The target was the DNA-binding transcriptional regulator BolA, from Paracoccaceae.

Target sequence: MIKLERTADHIEKTLREAFNPQELEVSDVSEAHRGHSGFQEGGESHFEVRITATHFSGMSRIAQHRAIHAALGRDCIERIHALALTVRGV

Starting minibinder sequence: SDEELRQIVEDFKSDIAEAKRNLAKAPREELVEELEIYMAILKNIYFQFSDMLKRAGTKIGRKLRKELKRIYKKVIKEFQKLVKELQ

Here is the predicted structure of the unmutated complex.
């Protein structure tokens, strides 16, 4: 009955709901970081996000990261080790 | 190019400066939470920039990666100290 949501799917759903992006790709890239800090067997430690949304227009990198961290929430951010963001405004 | 690699370190310094400006504006009762938020943000930016410098595969990239690490460790130590002082 209970189905565990994949972290990548959770990130995608959350960012879609928060920003209504024109472009969104979320990739679990944990295997490419094997042997680096934060690596976990079974994946779900390193993610790449490409997102394009009007919300990000004119924002600094700090502001963009803060908005995305706030949308994902502390629990999600603490669960993943690294989040590589490519963020674009419109 | 070597100039693009040096820009990564300068961009990180600029990010730190912005975080500090934002922290200076934060209400006192929110400051511990704000410090935790910016430490998490700077951690993620640091890993991304560190990886970019590593992937350059050059001597200057390795030198700049060491400088980036020093800058990162310094700011995190500063923020952690402030968290302890406020608690």
């Amino acid at each position: 009955m209970i189905k565990l949501e994949r972290t990548a799917d959770h990130i995608e759903k959350t960012l879609r709901e928060a920003f209504n992006p024109q472009e969104l790709e979320v990739s679990d890239v944990s295997e490419a970081h094997r042997g680096h800090s934060g690596f976990q067997e079974g994946g779900e430690s390193h993610f790449e996000v490409r997102i394009t949304a009007t919300h990000f227009s004119g924002m600094s990198r700090i502001a963009q990261h803060r908005a995305i961290h706030a949308a994902l929430g502390r629990d999600c951010i603490e669960r993943i080790h690294a989040l590589a963001l490519t963020v674009r405004g419109v | 190019s070597d100039e693009e690699l040096r820009q990564i370190v300068e961009d990180f310094k600029s990010d730190i400066a912005e975080a500090k400006r934002n922290l200076a504006k934060a209400p006192r009762e929110e400051l511990v939470e704000e410090l935790e938020i910016y430490m998490a943000i700077l951690k993620n930016i640091y890993f991304q920039f560190s990886d970019m410098l590593k992937r350059a595969g050059t001597k200057i990239g390795r030198k700049l990666r060491k400088e980036l690490k020093r800058i990162y460790k310094k700011v995190i130590k500063e923020f952690q100290k402030l968290v302890k002082e406020l608690q």

All structures and outcomes here were predicted by computation, and none was tested by experiment.

## Variant 1: D15E and E33L

The replacements D15E and E33L were together predicted to be very harmful, so the starting design remained the incumbent, the best design so far. In the binder's first helix, D15 had formed a salt bridge with target R61 and rested against target I62. The longer E15 lay against both and hydrogen bonded to their backbone, but lacked the salt bridge. In the second helix, L33 leaned on target R74, which E33 had only grazed, and binder I45 gained contact with target I62. Added contacts did not make a better design, though the loss could not be assigned to either replacement from this pair alone.

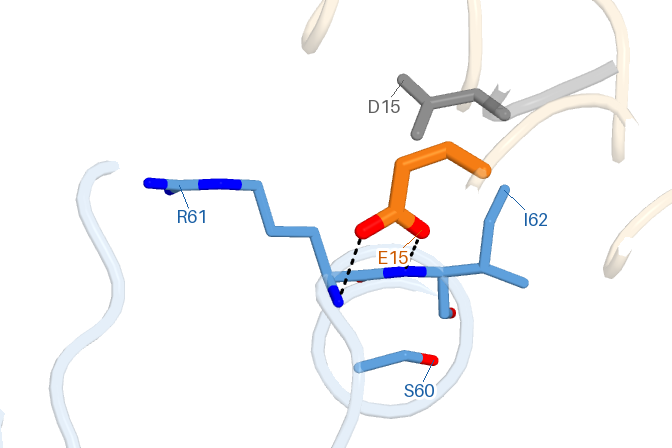
Binder D15E beside target S60, R61 and I62, with the old side chain in gray, the new one in orange and target residues in blue. The close-ups each come from a single predicted structure, whose polar contacts are dashed; the text goes by what most predictions agree on, which may be fewer bonds.

## Variant 2: E36K and I45A

With E36K and I45A in the binder's second helix, computed binding went down, and the incumbent stayed. I45 had nestled against target R61 and H65, whereas the small alanine scarcely reached R61. Position 36 gave up only a faint contact with target R74. The lost hydrophobic bulk at 45 was the likelier cause, although the charge reversal at 36 could have contributed.

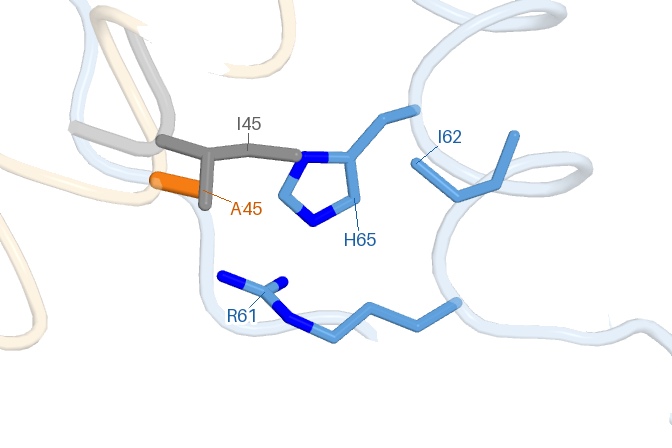
Binder I45A with target R61, I62 and H65.

## Variant 3: D15S and Q80E

The binder replacements D15S and Q80E were predicted to be harmless, but brought no gain and were not kept. Serine preserved the contact with target I62 while giving up the salt bridge to target R61. Position 80, in the third helix, had no lasting contact with the target in either form. The salt bridge from position 15 therefore appeared dispensable, at least in this pairing.

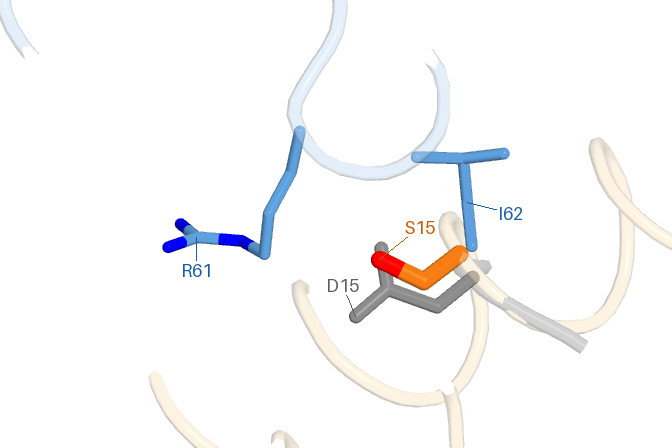
Binder D15S next to target R61 and I62.

## Variant 4: E18K and E36R

A variant carrying E18K and E36R was level with the incumbent by the score and did not displace it. In the first helix, E18 had hydrogen bonded to target S60 and touched target I62, while K18 simply lay against S60. Binder R36 lost the marginal contact that E36 had made with target R74. Since both charges could be reversed together with little effect, neither glutamate seemed essential.

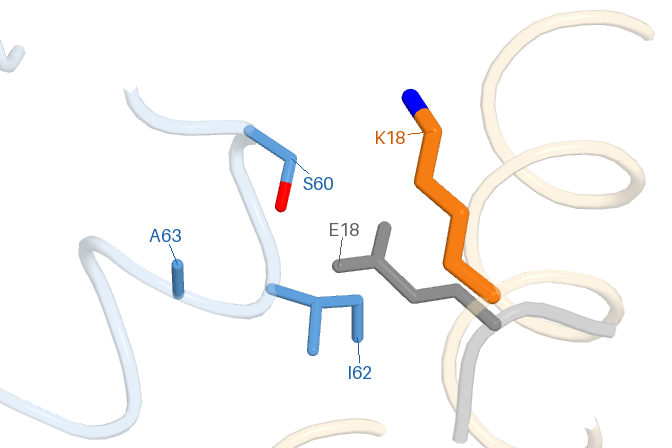
Binder E18K with target S60, I62 and A63.

## Variant 5: D15E

On its own, D15E was computed to be unfavorable, and the binder kept its aspartate. This time E15 retained the salt bridge to target R61 and pressed against both R61 and I62, so no lost contact explained the decline. Because serine had been tolerated, one reasonable inference was that length mattered more than charge here. Glutamate's extra methylene may have been awkward to fit so close to the target.

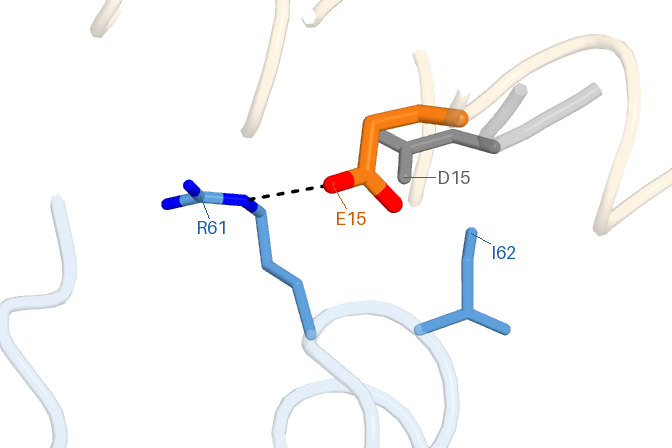
The single replacement D15E beside target R61 and I62.

## Variant 6: E10A

Computed binding held steady after E10A, in the binder's first helix, and the incumbent was retained. Neither glutamate nor alanine made a persistent contact with the target. Alanine suits a helix well, so little change was to be expected at a position outside the interface.

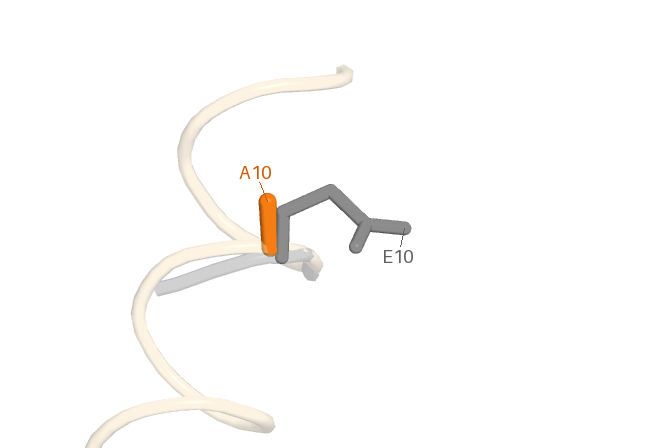
Binder E10A, with no target residue near enough to be drawn.

## Variant 7: I37P

The replacement I37P, in the second helix, was predicted to be harmless, though it was not adopted. Proline sat against target R66, as isoleucine had. Proline lacks a backbone amide hydrogen and often disturbs helices, but in the modelled structure its ring apparently supplied enough nonpolar surface to stand in for isoleucine.

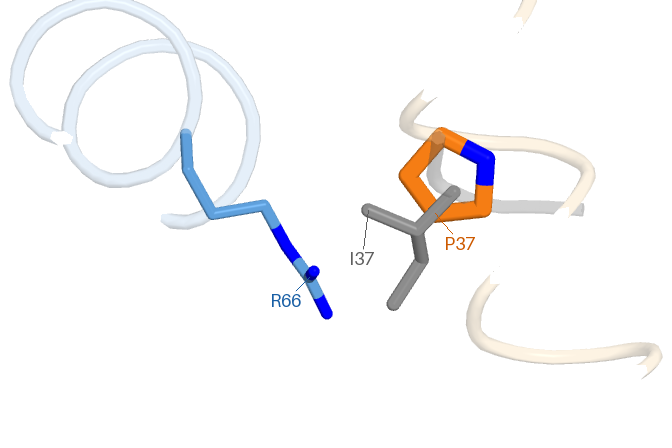
Binder I37P alongside target R66.

## Variant 8: F49M

F49M, further along the binder's second helix, was computed to be neutral, and phenylalanine stayed. The aromatic ring had lain against target R61, which methionine only brushed. That contact seemed to contribute little, perhaps because binder D15 and I45 also engaged the same arginine.

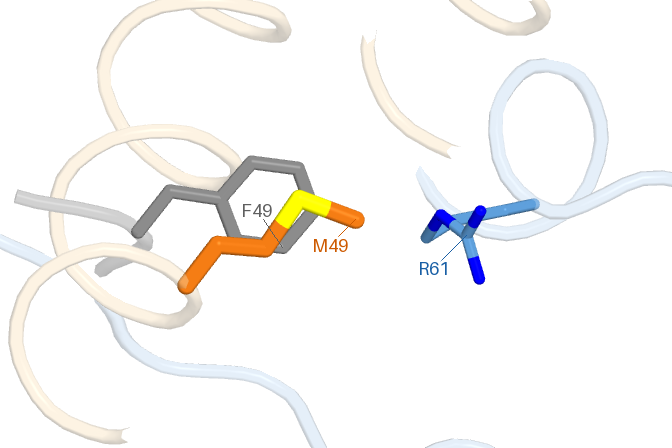
Binder F49M near target R61.

## Variant 9: E36W and A40L

Introducing E36W and A40L into the second helix left computed binding about where it was, and neither was carried forward. Tryptophan found no stable contact, where E36 had just reached target R74. L40 skimmed target H69 and I77, as the alanine had done. Larger hydrophobic side chains generally help when they become buried against something, and these appeared to remain at the fringe.

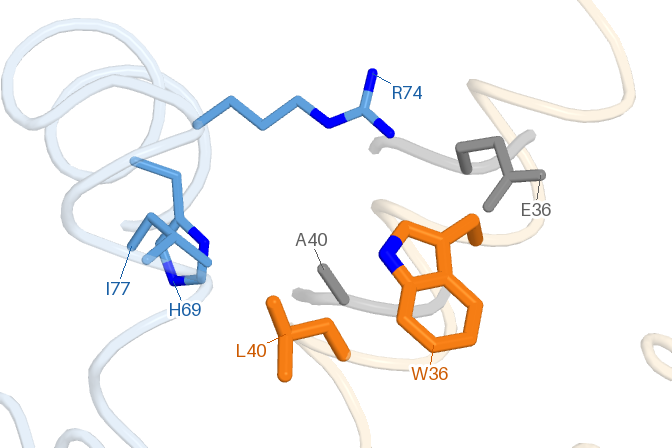
Binder A40L and E36W with target H69, R74 and I77.

## Variant 10: E18N and A19V

The neighboring replacements E18N and A19V were predicted to be helpful, and this variant became the incumbent. N18 preserved both the hydrogen bond to target S60 and the contact with target I62, using a shorter, uncharged side chain. V19 settled against I62, which alanine had hardly reached. A closer hydrophobic fit between the first helix and that isoleucine was a plausible explanation, but neither replacement was tested alone, so the credit belonged to the pair.

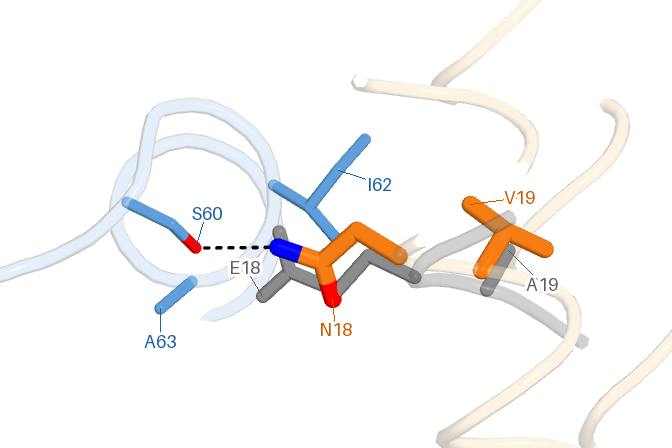
Binder E18N and A19V with target S60, I62 and A63.

## Variant 11: N44Q

Computed binding went up when N44Q was added, giving a new incumbent that carried E18N, A19V and N44Q. N44, in the second helix, had hydrogen bonded to target H69 in the starting design, but after variant 10 it made only glancing contact with target H69, A82 and L83. Glutamine hydrogen bonded to the backbone of target H81 and L83 and rested on A82.

The extra methylene probably let the amide reach the backbone where a target loop ran into a strand. An amide can both donate and accept hydrogen bonds, which makes it a good partner for exposed backbone groups.

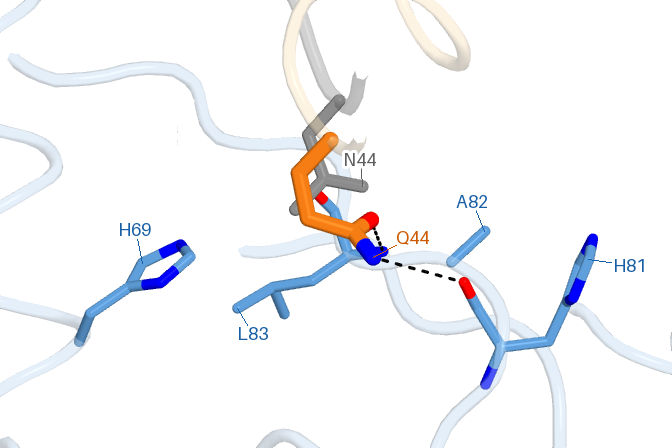
Binder N44Q with target H69, H81, A82 and L83.

## Variant 12: D11E

By the score, the D11E variant was neither superior nor inferior, and the incumbent stood. Both acids formed a salt bridge from the first helix to target R61. The same lengthening had been unfavorable at binder position 15, which suggested that position 11 had more room to adjust.

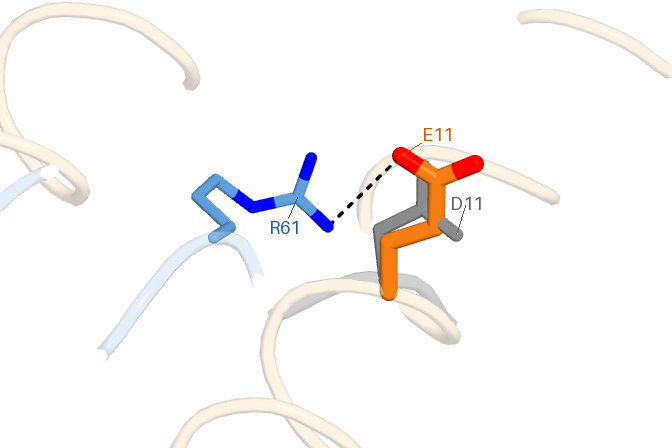
Binder D11E beside target R61.

## Variant 13: E34R and Q44L

E34R combined with Q44L was computed to be strongly unfavorable and was discarded. Binder E34 had formed a salt bridge with target R66. The new arginine put a positive charge near that positive side chain, and binder I37 lost its contact with R66 as well. L44 lay against target A82 and L83, but its side chain could not make glutamine's hydrogen bonds to the backbone. Charge repulsion and lost hydrogen bonding were both credible causes, and their shares could not be separated.

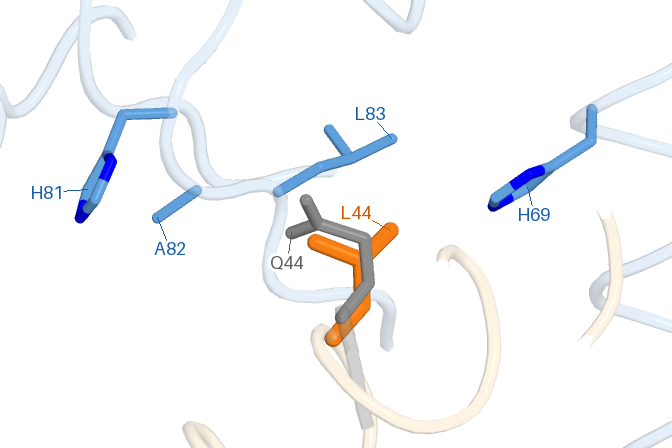
Binder Q44L among target H69, H81, A82 and L83.

## Variant 14: Q44E and F47L

The variant with Q44E and F47L was inferior by the score, leaving the incumbent in place. E44 traded the hydrogen bonds to the target backbone for ones to target H65 and H69, and lay against H69 and L83. Binder F47 had covered target H81 and A82, whereas L47 held no consistent contact. Binder Q48 also came away from target A84. Taken together, these changes suggested that the second helix had loosened its hold on the target strand.

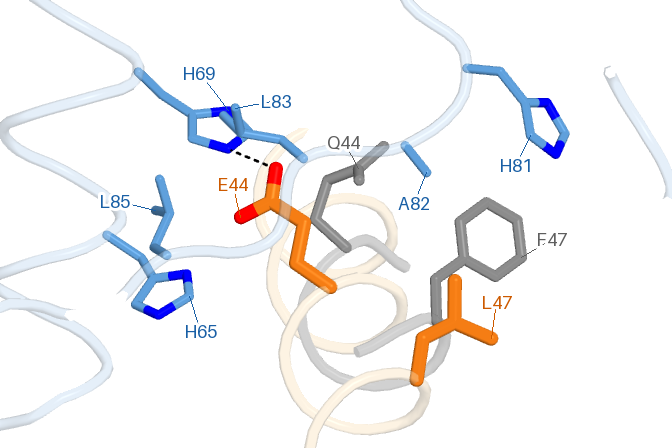
Binder Q44E and F47L with target H65, H69, H81, A82, L83 and L85.

## Variant 15: V19R and Q44I

With V19R and Q44I, computed binding went down steeply, and both were dropped. The binder could not be placed reliably on the target, so the new contacts were unknown. Chemically, a long charged side chain had replaced the valine next to target I62, and isoleucine had removed the amide that bonded to the backbone of target H81 and L83. Disturbing both regions at once may have been too much, but this remained conjecture.

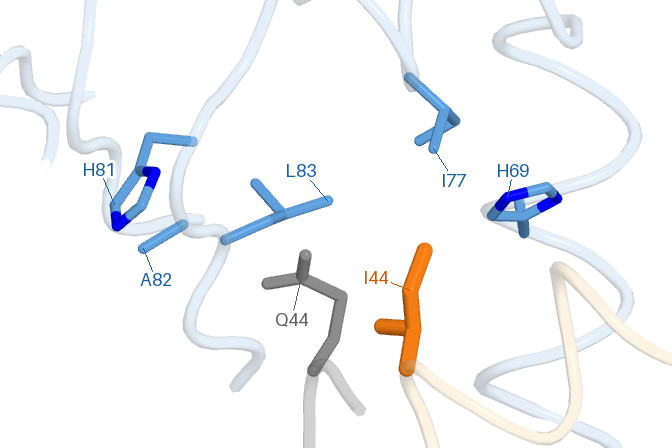
Binder Q44I with target H69, I77, H81, A82 and L83.

## Variant 16: Q44F and F47L

Pairing Q44F with F47L was predicted to be harmless, and the incumbent kept its place. F44 lacked glutamine's hydrogen bonds but spread across target H69, I77, I80, H81, A82 and L83. Binder L47 still touched A82, though no longer H81.

This variant differed from variant 14 only at position 44, so phenylalanine fared better there than glutamate in the F47L background. Broad contact from an aromatic ring apparently offered an alternative to hydrogen bonding with the backbone.

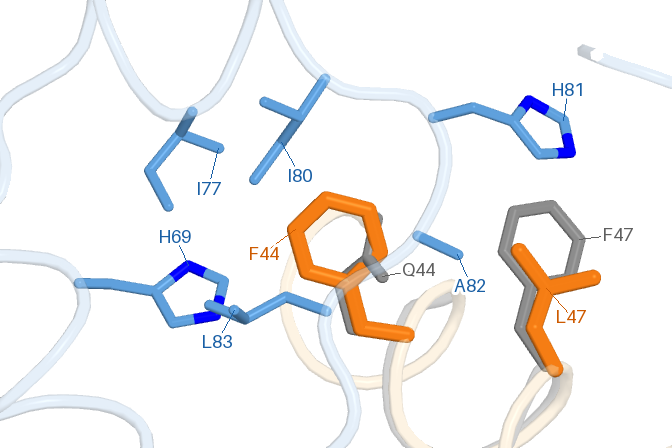
Binder Q44F and F47L with target H69, I77, I80, H81, A82 and L83.

## Variant 17: N22Q and I37V

Computed binding hardly moved with N22Q and I37V, and neither was kept. Binder N22 had been at the limit of contact with target I62, and Q22 made no regular contact at all. V37 continued to lean on target R66. Along with the proline result, this suggested that position 37 accepted several compact nonpolar side chains.

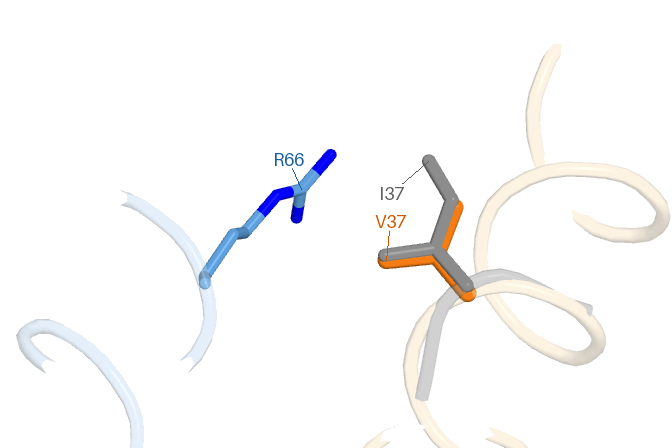
Binder I37V next to target R66.

## Variant 18: D15W and I45Q

D15W together with I45Q was predicted to be severely harmful and was rejected. Tryptophan touched target R61, I62 and H65 but could not form the salt bridge to R61. The polar Q45 retained only a trace of contact with H65, where isoleucine had fitted against both R61 and H65. Elsewhere, binder N18 lost its hydrogen bond to target S60 and its contact with I62, and binder Y38 lost its hydrogen bond to target R66. The bulky indole may have wedged the binder out of position, although weaker hydrophobic contact at 45 could also have been responsible.

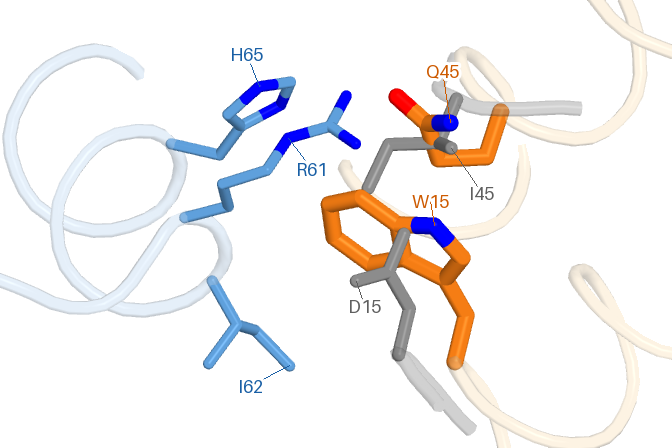
Binder D15W and I45Q with target R61, I62 and H65.

## Variant 19: Q48A

The single replacement Q48A was computed to be unfavorable, so glutamine was retained. From the second helix, Q48 had rested on target A84 and hydrogen bonded to the backbone of target L85. Alanine maintained neither interaction. With no other replacement involved, the result supported the inference that reaching this target strand mattered.

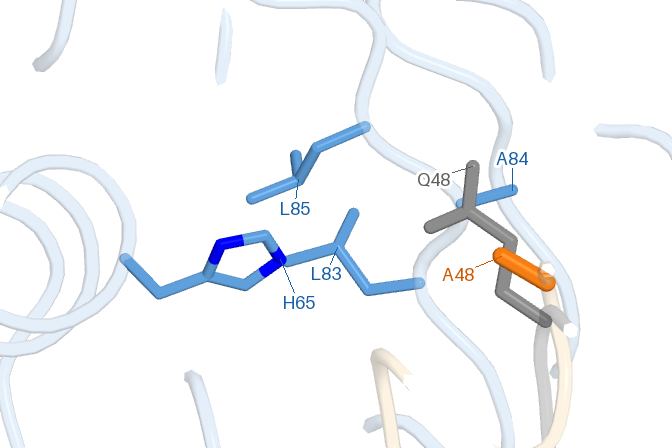
Binder Q48A with target H65, L83, A84 and L85.

## The final design and what the predictions favored

The best design was variant 11, which carried E18N, A19V and N44Q. It was far superior to the starting design by the score, and its interface was predicted with confidence.

Final sequence: SDEELRQIVEDFKSDIANVKRNLAKAPREELVEELEIYMAILKQIYFQFSDMLKRAGTKIGRKLRKELKRIYKKVIKEFQKLVKELQ

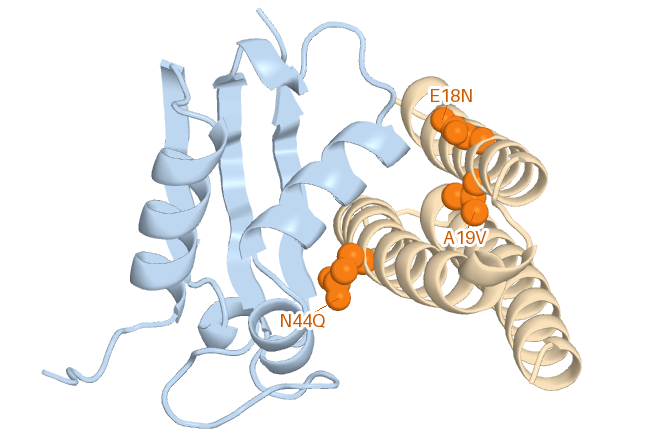
The whole final complex, with the target in pale blue, the binder in pale orange and the side chains that differ from the start as orange spheres.

The predictions favored a binder that covered the target's helical surface from R61 to H69 and also reached the strand from A82 to L85. At the strand, they favored glutamines at binder positions 44 and 48, long enough to hydrogen bond to the backbone, while F47 lay over target H81 and A82. Asparagine at 44 and alanine at 48 were each inferior. Phenylalanine at 44 was tolerated alongside F47L, whereas glutamate, leucine and isoleucine there appeared only in unfavorable pairs.

Around target S60, R61 and I62, the preferred arrangement was a short side chain at binder position 15, with a hydrogen bonding asparagine at 18 and a small hydrophobic valine at 19. Either acid served at 11. In the second helix, nonpolar I41 and I45 lay against the target helix, while E34, I37 and Y38 surrounded target R66. Y38 and I41 were never replaced, so their importance rested on modelled contacts alone. Positions 37 and 49 were forgiving, and variants with changes at 10, 22, 36, 40 or 80 brought no gain.

The predictions argued against lengthening position 15 and against shortening the side chains that reached the strand. Less directly, since the evidence came from paired replacements, they also argued against a small or polar residue at 45, an arginine at 19, and a positive charge at 34 facing target R66.